Student: A phenylalanine sits in a loop at this site on ribosomal RNA small subunit methyltransferase I, from Synergistota, with several arginines elsewhere on the surface. How does a 90-residue minibinder meet them?

The target sequence is MLYIVPTPVGNLEDMTARAARVLSEADFIACEDTRTSLPLLRRFGITRPLVAYHSFNERGRADSILERLARGESCALISDAGTPGISDPGYELIRRCIEAEIPVTALPGPTAFVPALIVSGLPPYPFLFYGFLPDGMGDRERAIRSVAGLPWTLIFYVSPHKAERHVAHLLELLGDRRAALVREVSKIYEEARRGPLSSIAKSLADGVKGELVLVVEGASADAGGAEGDWMERARELAAAGLSSREVVKTISREYSVSKNEVKTFLFRKDGPDSEGAGDPCDTGRSTT

The starting binder is QELSPEDQEFKDEVISQMRALYEELKREQGKPPPEEEFIFQAFDQAFEYAQEKGDGSDLFNYEKADLEQVELFAEFVDEIGEEIYEELSQ

This is the structural model for those sequences.
């Protein structure tokens, strides 16, 4: 059986009793970095054989681990911190185990992004956990744009030495949304910095240390809808046969848009109620 | 500081394995490997050798080592790896 075993993210007291037992009883332990994992395991008196399993040996080592599991050995998979299989090479091993009908179970335990989401002050669901953004600018732009329109809270892992660059890029493409940067999750001196992305980006100019989780507010109906959503809705209401007066009343009530803005949209040259118009009654609201 | 004959034998084998690892990575990549990649893999290889030897070296007995001994082993292996990398990457 393959056990997916969570490890502490910053506080050794977060090691679960079940995690410690499974690590002590497994036939062997697969870890991402033996150098990092050895001190942790010794702290808990764990002396089971270790094998390294990381991106540089993933294919060949996965074959070896699968062969041992197929013979009936048990393996505990750990990562450097938190739960394996989310942002590390463990997914490929898990997938291959499932395909080979080898039993896989994941133990409950510590992870960094859930506590960060909880203390962010942003809506805790729905959310999208993206993980780490790509380091290449083109790929990063595509990644950010792919989630920019979601009305859900967005969660990113951020490396401290990339934080300034990645947060600035998020600010550029998402706009100045509310966010929280949570540093040192689970440690005694855990810090949460809450505010608009612009404030968080500015604070990173002096550098930052420790593990970072960035939680970003989802797209707002007000931010995305002030120009597009209420205009599309206004067109729909007009097409359904509502009078211009009823459209103005309905839209201004349902959206944070003034009646004058709605009137200006409805009666401009190319508005939904405009007929053969060169009419100067389009002299209302300026464009953004 | 002088090592016992058994500890010197362990060190010599680790050095030999690290030289072979460097040449293998260089062959696979068509150029010298990045130092971080070499040091990372060299440690894994040395640790696996230490596990297989068990009580065969006084430098590190995996089953009996405490936290301080584990950290000293890691420092010992990393120093060798850095020296080998500097030598071979010139």
């Amino acid at each position: 059986m393959l056990y997916i075993v969570p490890t502490p993210v910053g506080n050794l007291e977060d090691m679960t009793a079940r995690a410690a037992r499974v690590l002590s009883e497994a036939d062997f332990i697969a870890c991402e970095d033996t150098r990092t994992s050895l001190p942790l395991l010794r702290r808990f008196g764990i002396t089971r054989p270790l094998v390294a399993y990381h991106s540089f040996n993933e294919r060949g080592r996965a074959d070896s681990i699968l062969e041992r599991l197929a013979r009936g050995e048990s393996c505990a998979l750990i990562s450097d911190a938190g739960t394996p299989g989310i942002s590390d090479p463990g997914y490929e091993l898990i997938r291959r185990c499932i395909e080979a009908e080898i039993p896989v179970t994941a133990l409950p335990g510590p992870t960094a992004f859930v506590p960060a989401l909880i203390v962010s002050g942003l809506p805790p669901y729905p959310f999208l956990f993206y993980g780490f953004l790509p380091d290449g600018m083109g790929d990063r732009e595509r990644a950010i744009r792919s989630v920019a329109g979601l009305p859900w809270t967005l969660i990113f892992y951020v490396s401290p030495h990339k934080a300034e660059r990645h947060v600035a890029h998020l600010l550029e493409l998402l706009g100045d949304r509310r966010a929280a940067l949570v540093r040192e999750v689970s440690k005694i001196y855990e810090e949460a910095r809450r505010g608009p992305l612009s404030s968080i980006a500015k604070s990173l100019a002096d550098g930052v240390k420790g593990e970072l989780v960035l939680v970003v507010e989802g797209a707002s109906a007000d931010a995305g809808g002030a120009e597009g959503d209420w205009m599309e809705r206004a067109r729909e209401l007009a097409a359904a046969g509502l009078s211009s007066r009823e459209v103005v009343k309905t839209i201004s009530r349902e959206y944070s848009v003034s009646k004058n803005e709605v009137k200006t949209f409805l009666f401009r040259k190319d508005g939904p109620d405009s007929e053969g118009a060169g009419d100067p009654c389009d002299t209302g609201r300026s464009t953004t | 500081q002088e090592l016992s004959p058994e500890d010197q034998e362990f060190k010599d084998e680790v050095i030999s394995q690290m030289r072979a690892l460097y040449e293998e990575l260089k062959r696979e990549q068509g150029k010298p490997p990045p130092e971080e990649e070499f040091i990372f893999q060299a440690f894994d290889q040395a640790f696996e050798y230490a596990q297989e030897k068990g009580d065969g070296s006084d430098l590190f007995n995996y089953e009996k080592a405490d936290l301080e001994q584990v950290e000293l082993f890691a420092e010992f292996v990393d120093e060798i790896g850095e020296e080998i990398y500097e030598e071979l990457s010139q």

Tutor: Its second helix lies against target F56, H54 and T34, while the following loop and third helix meet target L38, P39, R42 and R35. Every structure and outcome here is a computed prediction, with no binding measured.

Student: What does the binder's first mutation, F to R at position 40, do?

Tutor: Predicted binding is unchanged, so the starting design stays. This second-helix phenylalanine rests against target D33, H54 and F56. Arginine keeps the latter two and forms a salt bridge with D33, for no net gain.

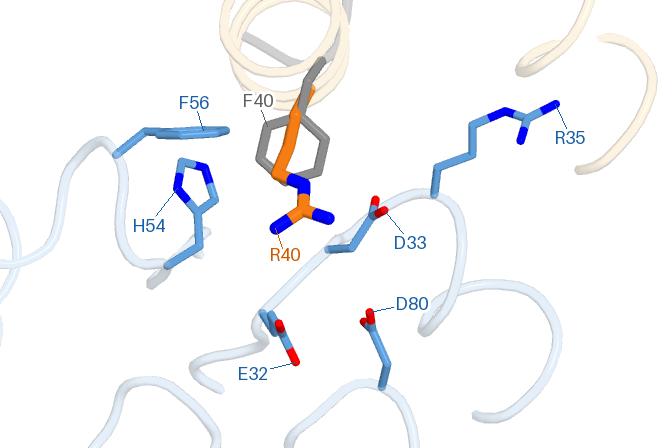
F to R at position 40 near target D33, H54 and F56, with the old side chain gray, the new one orange and target residues blue. The close-ups each come from a single predicted structure, whose polar contacts are dashed; some don't hold up in repeat predictions, and the text doesn't count them.

Student: And Q to Y at position 41?

Tutor: Computed binding goes up, making this the current lead. Glutamine touches target F56, whereas tyrosine also reaches H54, plausibly because its ring suits those flat side chains. Binder L21, E24 and L25 take over from E37 and F40 against F56.

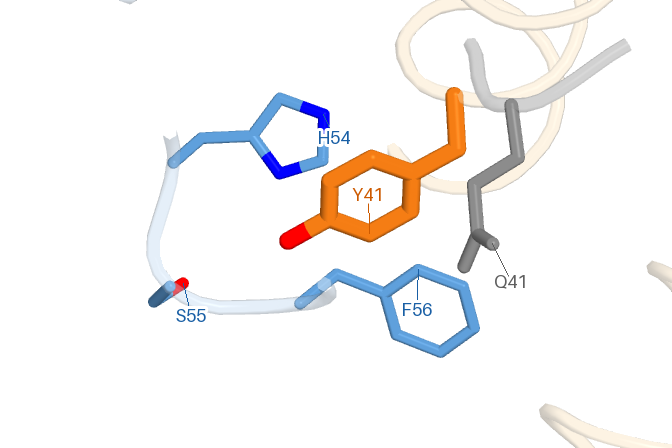
Q to Y at position 41, beside target H54 and F56.

Student: What about D to E at position 78, in the third helix?

Tutor: It is predicted to improve binding and is kept. Either acid pairs with target R35, but glutamate's extra reach may ease the geometry. Binder E71 and A74 now meet R35 too.

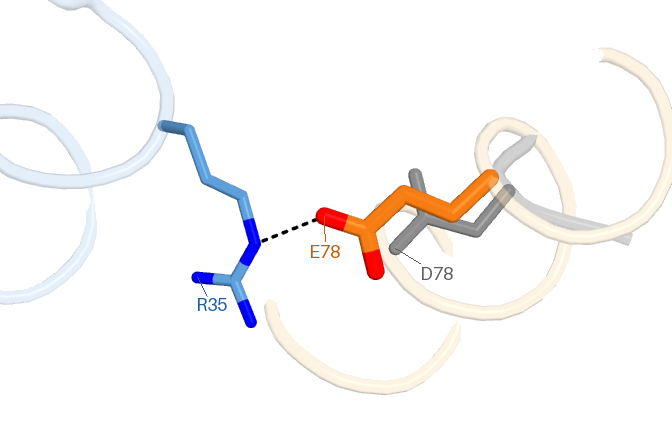
D to E at position 78, with target R35.

Student: Next, L to M at position 25 with D to V at 66?

Tutor: Predicted binding is sharply reduced, and both are dropped. Binder L25 lies against target F56, and D66 grazes target R42. The variant has no reliable placement, so its contacts cannot tell us why.

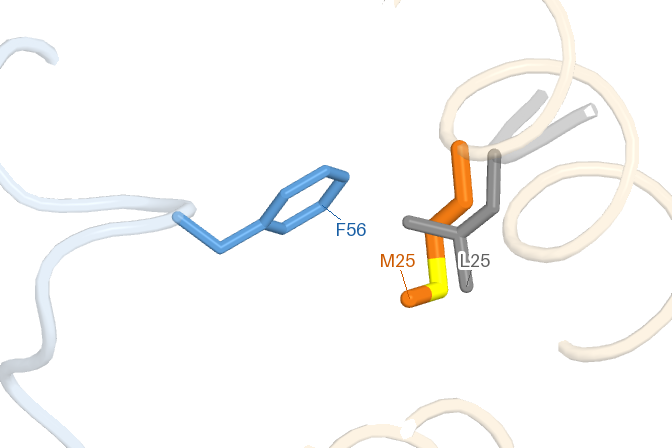
L to M at position 25, near target F56.

Student: How about E to I at position 28 and A to I at 74?

Tutor: The pair is predicted to bind better and joins the current lead. Position 28 only brushes target F56 either way. At 74, isoleucine keeps alanine's contact with target R35 and adds P39. That nonpolar packing may help, though neither mutation is tested alone.

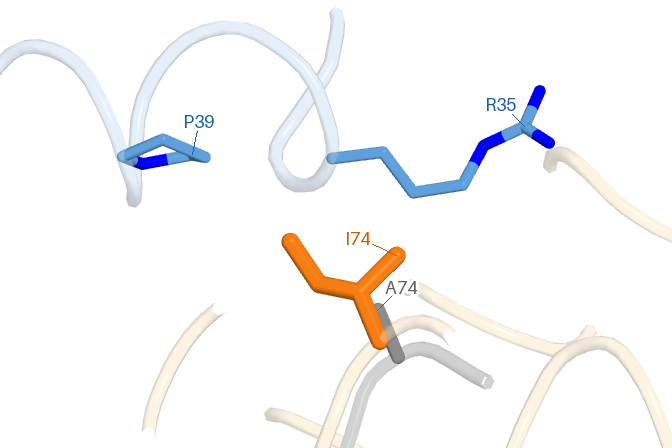
A to I at position 74, beside target R35 and P39.

Student: Then E to D at position 24 with L to D at 67?

Tutor: Computed binding goes down steeply, so neither stays. Position 24 remains marginal to target F56. Binder L67 packs against target P39 and R43, while aspartate merely skims R42 and R43. Lost packing is the likelier cause, and the nearby positive charges apparently do not compensate.

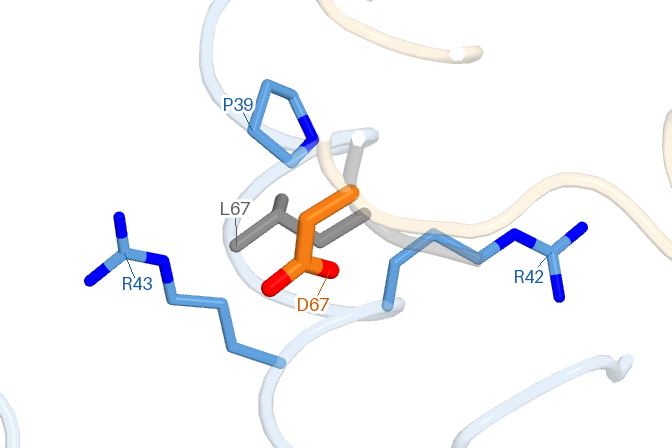
L to D at position 67, with target P39, R42 and R43.

Student: What of I to Y at position 39 and F to W at 47?

Tutor: These are predicted to impair binding and are discarded. Position 39 hardly reaches target R35 either way. Tryptophan keeps phenylalanine's contacts with target T34, L38 and L50 and adds a hydrogen bond to the L50 backbone. However, binder Y62 stops packing against target R42, perhaps displaced by the added bulk.

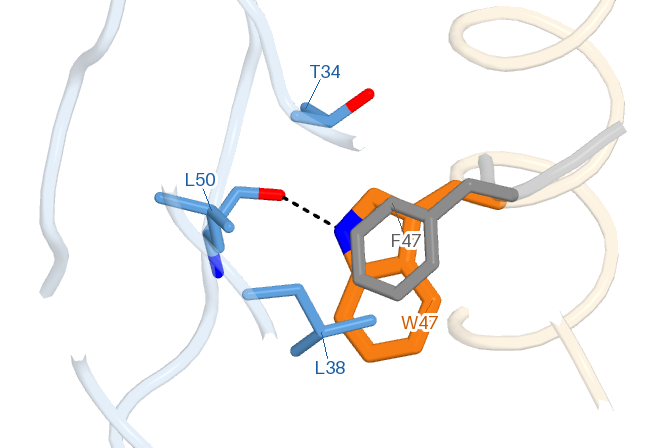
F to W at position 47, among target T34, L38 and L50.

Student: And D to L at position 66 with E to R at 71?

Tutor: Predicted binding is reduced, and the current lead stands. Leucine gains only a glancing touch on target R42. Position 71, already near target R43, now puts positive charge beside it, which probably repels. Binder Y62 again loses its R42 packing.

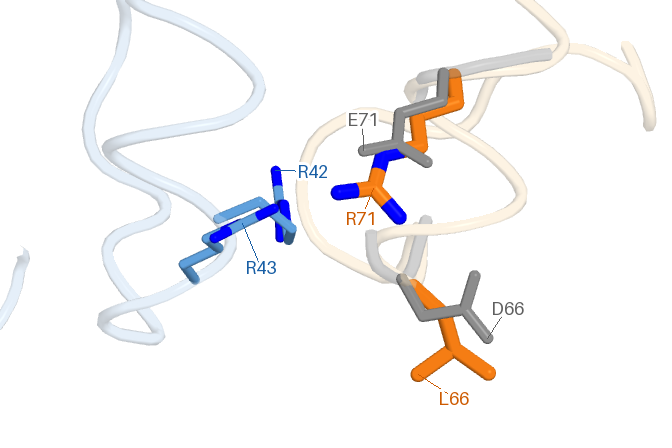
E to R at position 71 and D to L at 66, near target R42 and R43.

Student: What follows from L to I at position 25 and F to L at 47?

Tutor: Predicted binding is improved, and both carry forward. Isoleucine retains target F56. Leucine gives up target L50 but holds T34 and L38, and binder D44 gains a hydrogen bond to T34. The smaller side chain may let the helix settle, though the credit belongs to the pair.

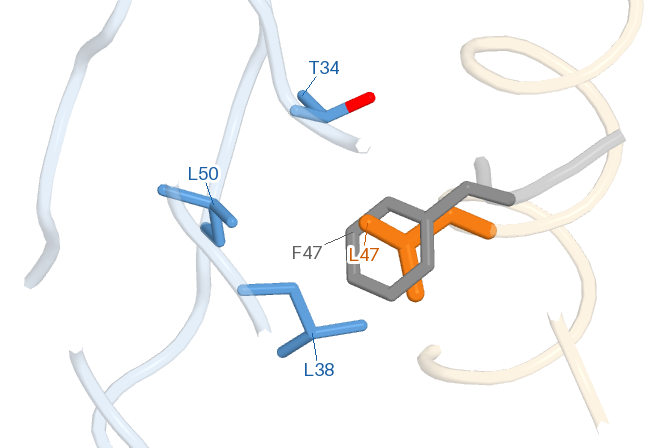
F to L at position 47, with target T34, L38 and L50.

Student: What about Q to K at position 51?

Tutor: It is predicted to bind far worse and is rejected. Glutamine hydrogen-bonds to the backbone of target L50, while the lysine variant finds no dependable position. An amide can both donate and accept hydrogen bonds, and lysine's amine only donates, so it may be unable to replace that link.

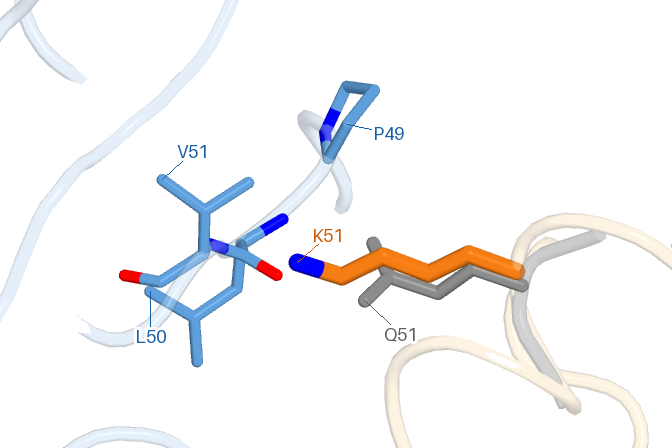
Q to K at position 51, overlaid on the earlier design's pose near target P49, L50 and V51.

Student: Now Y to S at position 41 and I to L at 74?

Tutor: Computed binding goes down heavily, so both are set aside. Binder Y41 covers target H54 and F56, and I74 meets target P39. Serine may be too small to substitute, but the variant's placement is uncertain and either mutation could be responsible.

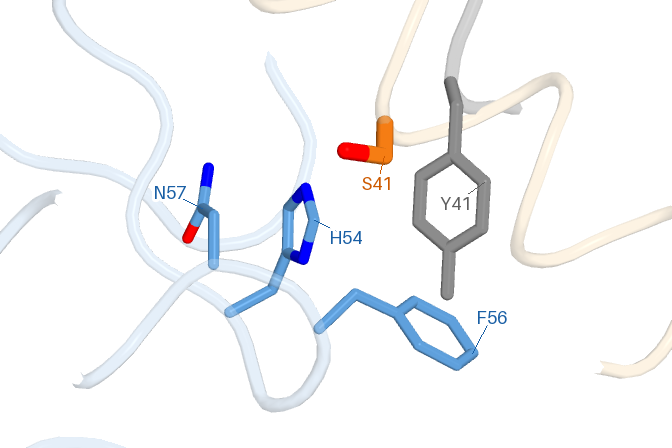
Y to S at position 41, near target H54, F56 and N57.

Student: And I to L at position 25 with Y to M at 41?

Tutor: Predicted binding holds level, and neither is adopted. Both positions lose steady contact with the target, including F56. Binder E37 and F40 move onto that ring, which may compensate.

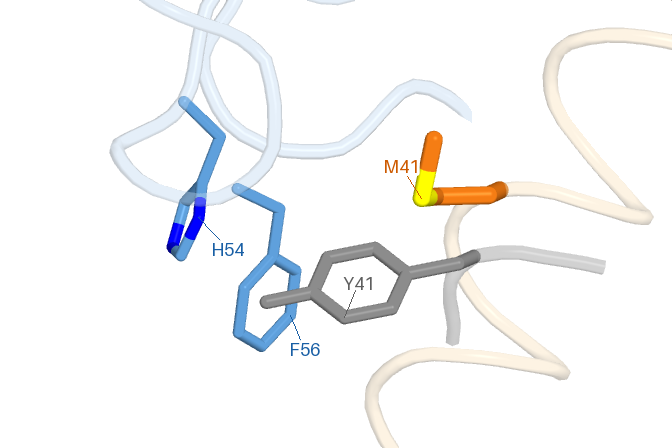
Y to M at position 41, beside target H54 and F56.

Student: How do F to I at position 40 and L to M at 67 fare?

Tutor: They leave computed binding about the same and are not kept. Isoleucine retains target D33 but loses H54, while methionine keeps target P39 and R43 and adds R42. Position 67 seems to accept another nonpolar chain.

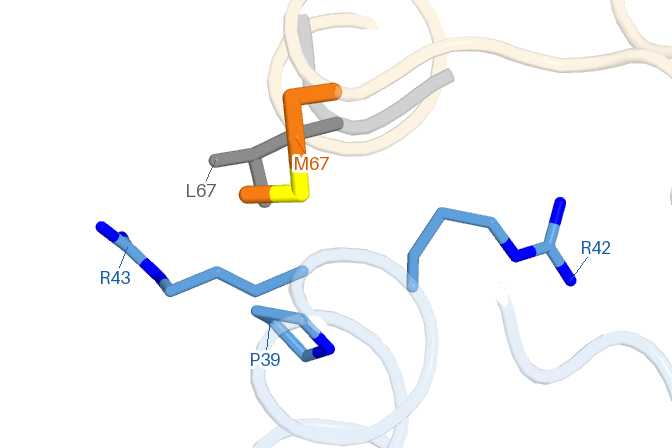
L to M at position 67, with target P39, R42 and R43.

Student: Then Y to H at position 41 and V to P at 70?

Tutor: The pair is predicted to impair binding severely and is dropped. Histidine keeps target F56 but trades H54 for N57. Proline retains valine's contacts with target L38, P39 and R42, yet lacks a backbone NH and may distort the third helix. Binder D44 also loses hydrogen bonds to target T34 and H54.

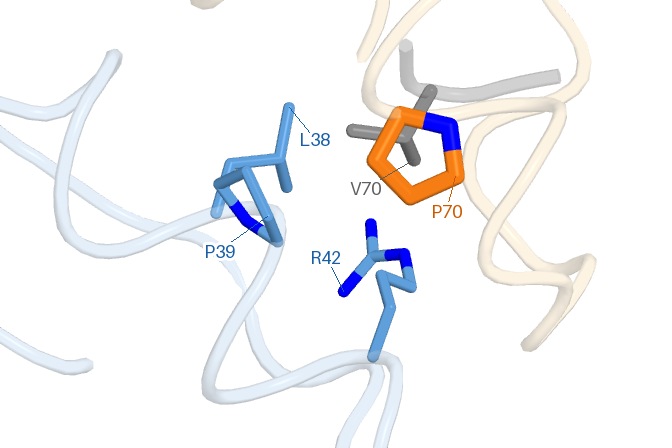
V to P at position 70, among target L38, P39 and R42.

Student: What does Y to M at position 41 do alone?

Tutor: Predicted binding is essentially unchanged, so tyrosine stays. Methionine keeps target F56, joined by binder E37 and F40, but loses H54. Binder D44 exchanges its bonds to target T34 and H54 for the A52 backbone. A ring at 41 therefore appears optional.

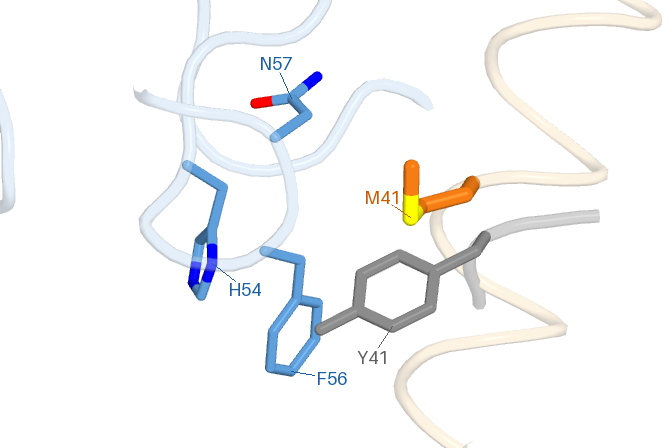
Y to M at position 41, near target H54, F56 and N57.

Student: And I to V at position 25?

Tutor: Computed binding barely moves, and isoleucine remains. Both touch target F56, so the extra carbon seems dispensable.

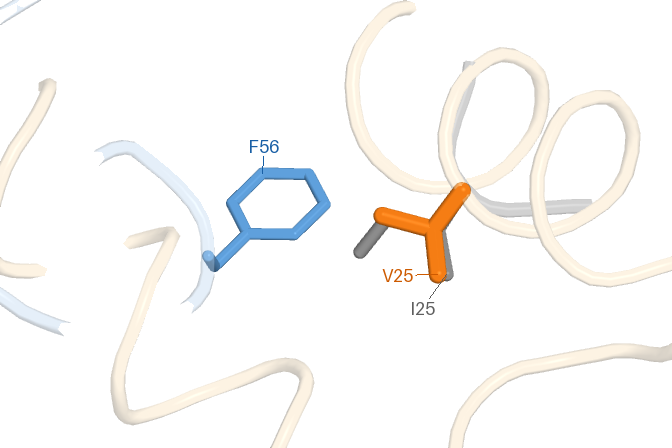
I to V at position 25, beside target F56.

Student: What about E to Q at position 37 with F to K at 40?

Tutor: Together they are predicted to bind better and become the current lead. Position 37 has no lasting target contact either way. Lysine keeps target D33 and loses H54, while binder D44 engages target T34 more closely but also nears the like-charged D33. A more positive binder surface may ease that approach, though arginine alone at 40 brings no predicted gain in the earlier round.

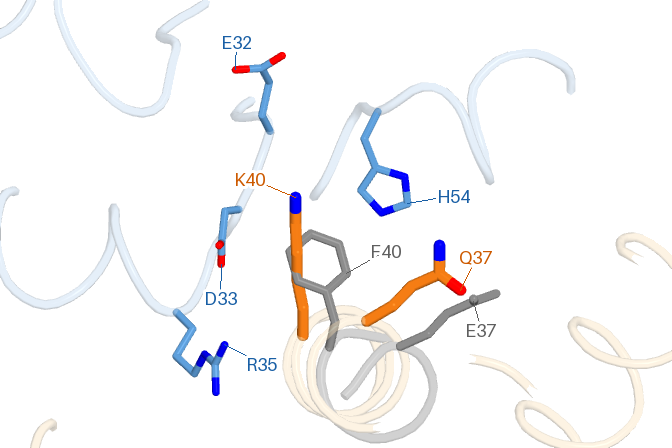
F to K at position 40 and E to Q at 37, near target E32, D33, R35 and H54.

Student: Which design comes out best overall?

Tutor: That last one, predicted to bind far better than the start. It carries I25, I28, Q37, K40, Y41, L47, I74 and E78.

Its sequence is QELSPEDQEFKDEVISQMRALYEEIKRIQGKPPPEEQFIKYAFDQALEYAQEKGDGSDLFNYEKADLEQVELFIEFVEEIGEEIYEELSQ

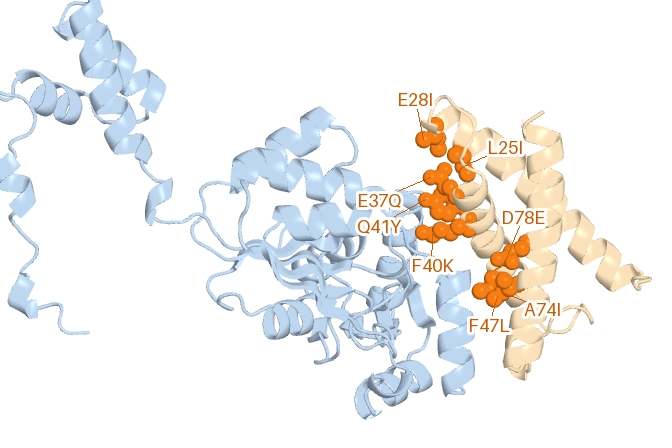
The final complex, with the target pale blue, the binder pale orange and side chains that differ from the start as orange spheres.

Student: So what does this target want from a binder?

Tutor: The predictions favor nonpolar cover for target F56, from binder L21, I25, I28 and a sizeable residue at 41. They also favor leucine at 47 against target T34 and L38, and nonpolar chains at 67, 70 and 74 around target P39.

Among polar contacts, they favor glutamine at 51 for the target L50 backbone, glutamate at 78 for target R35, and lysine at 40, together with Q37, near target D33. Binder D44 bonds to target T34 and H54, E48 pairs with target R61, and Y62 and A65 hold target R42, although these four positions are never varied.

The clearest thing to avoid is lysine at 51. On evidence from paired mutations only, the predictions also disfavor serine at 41, tryptophan at 47, aspartate at 67, proline at 70 and positive charge at 71 beside target R43.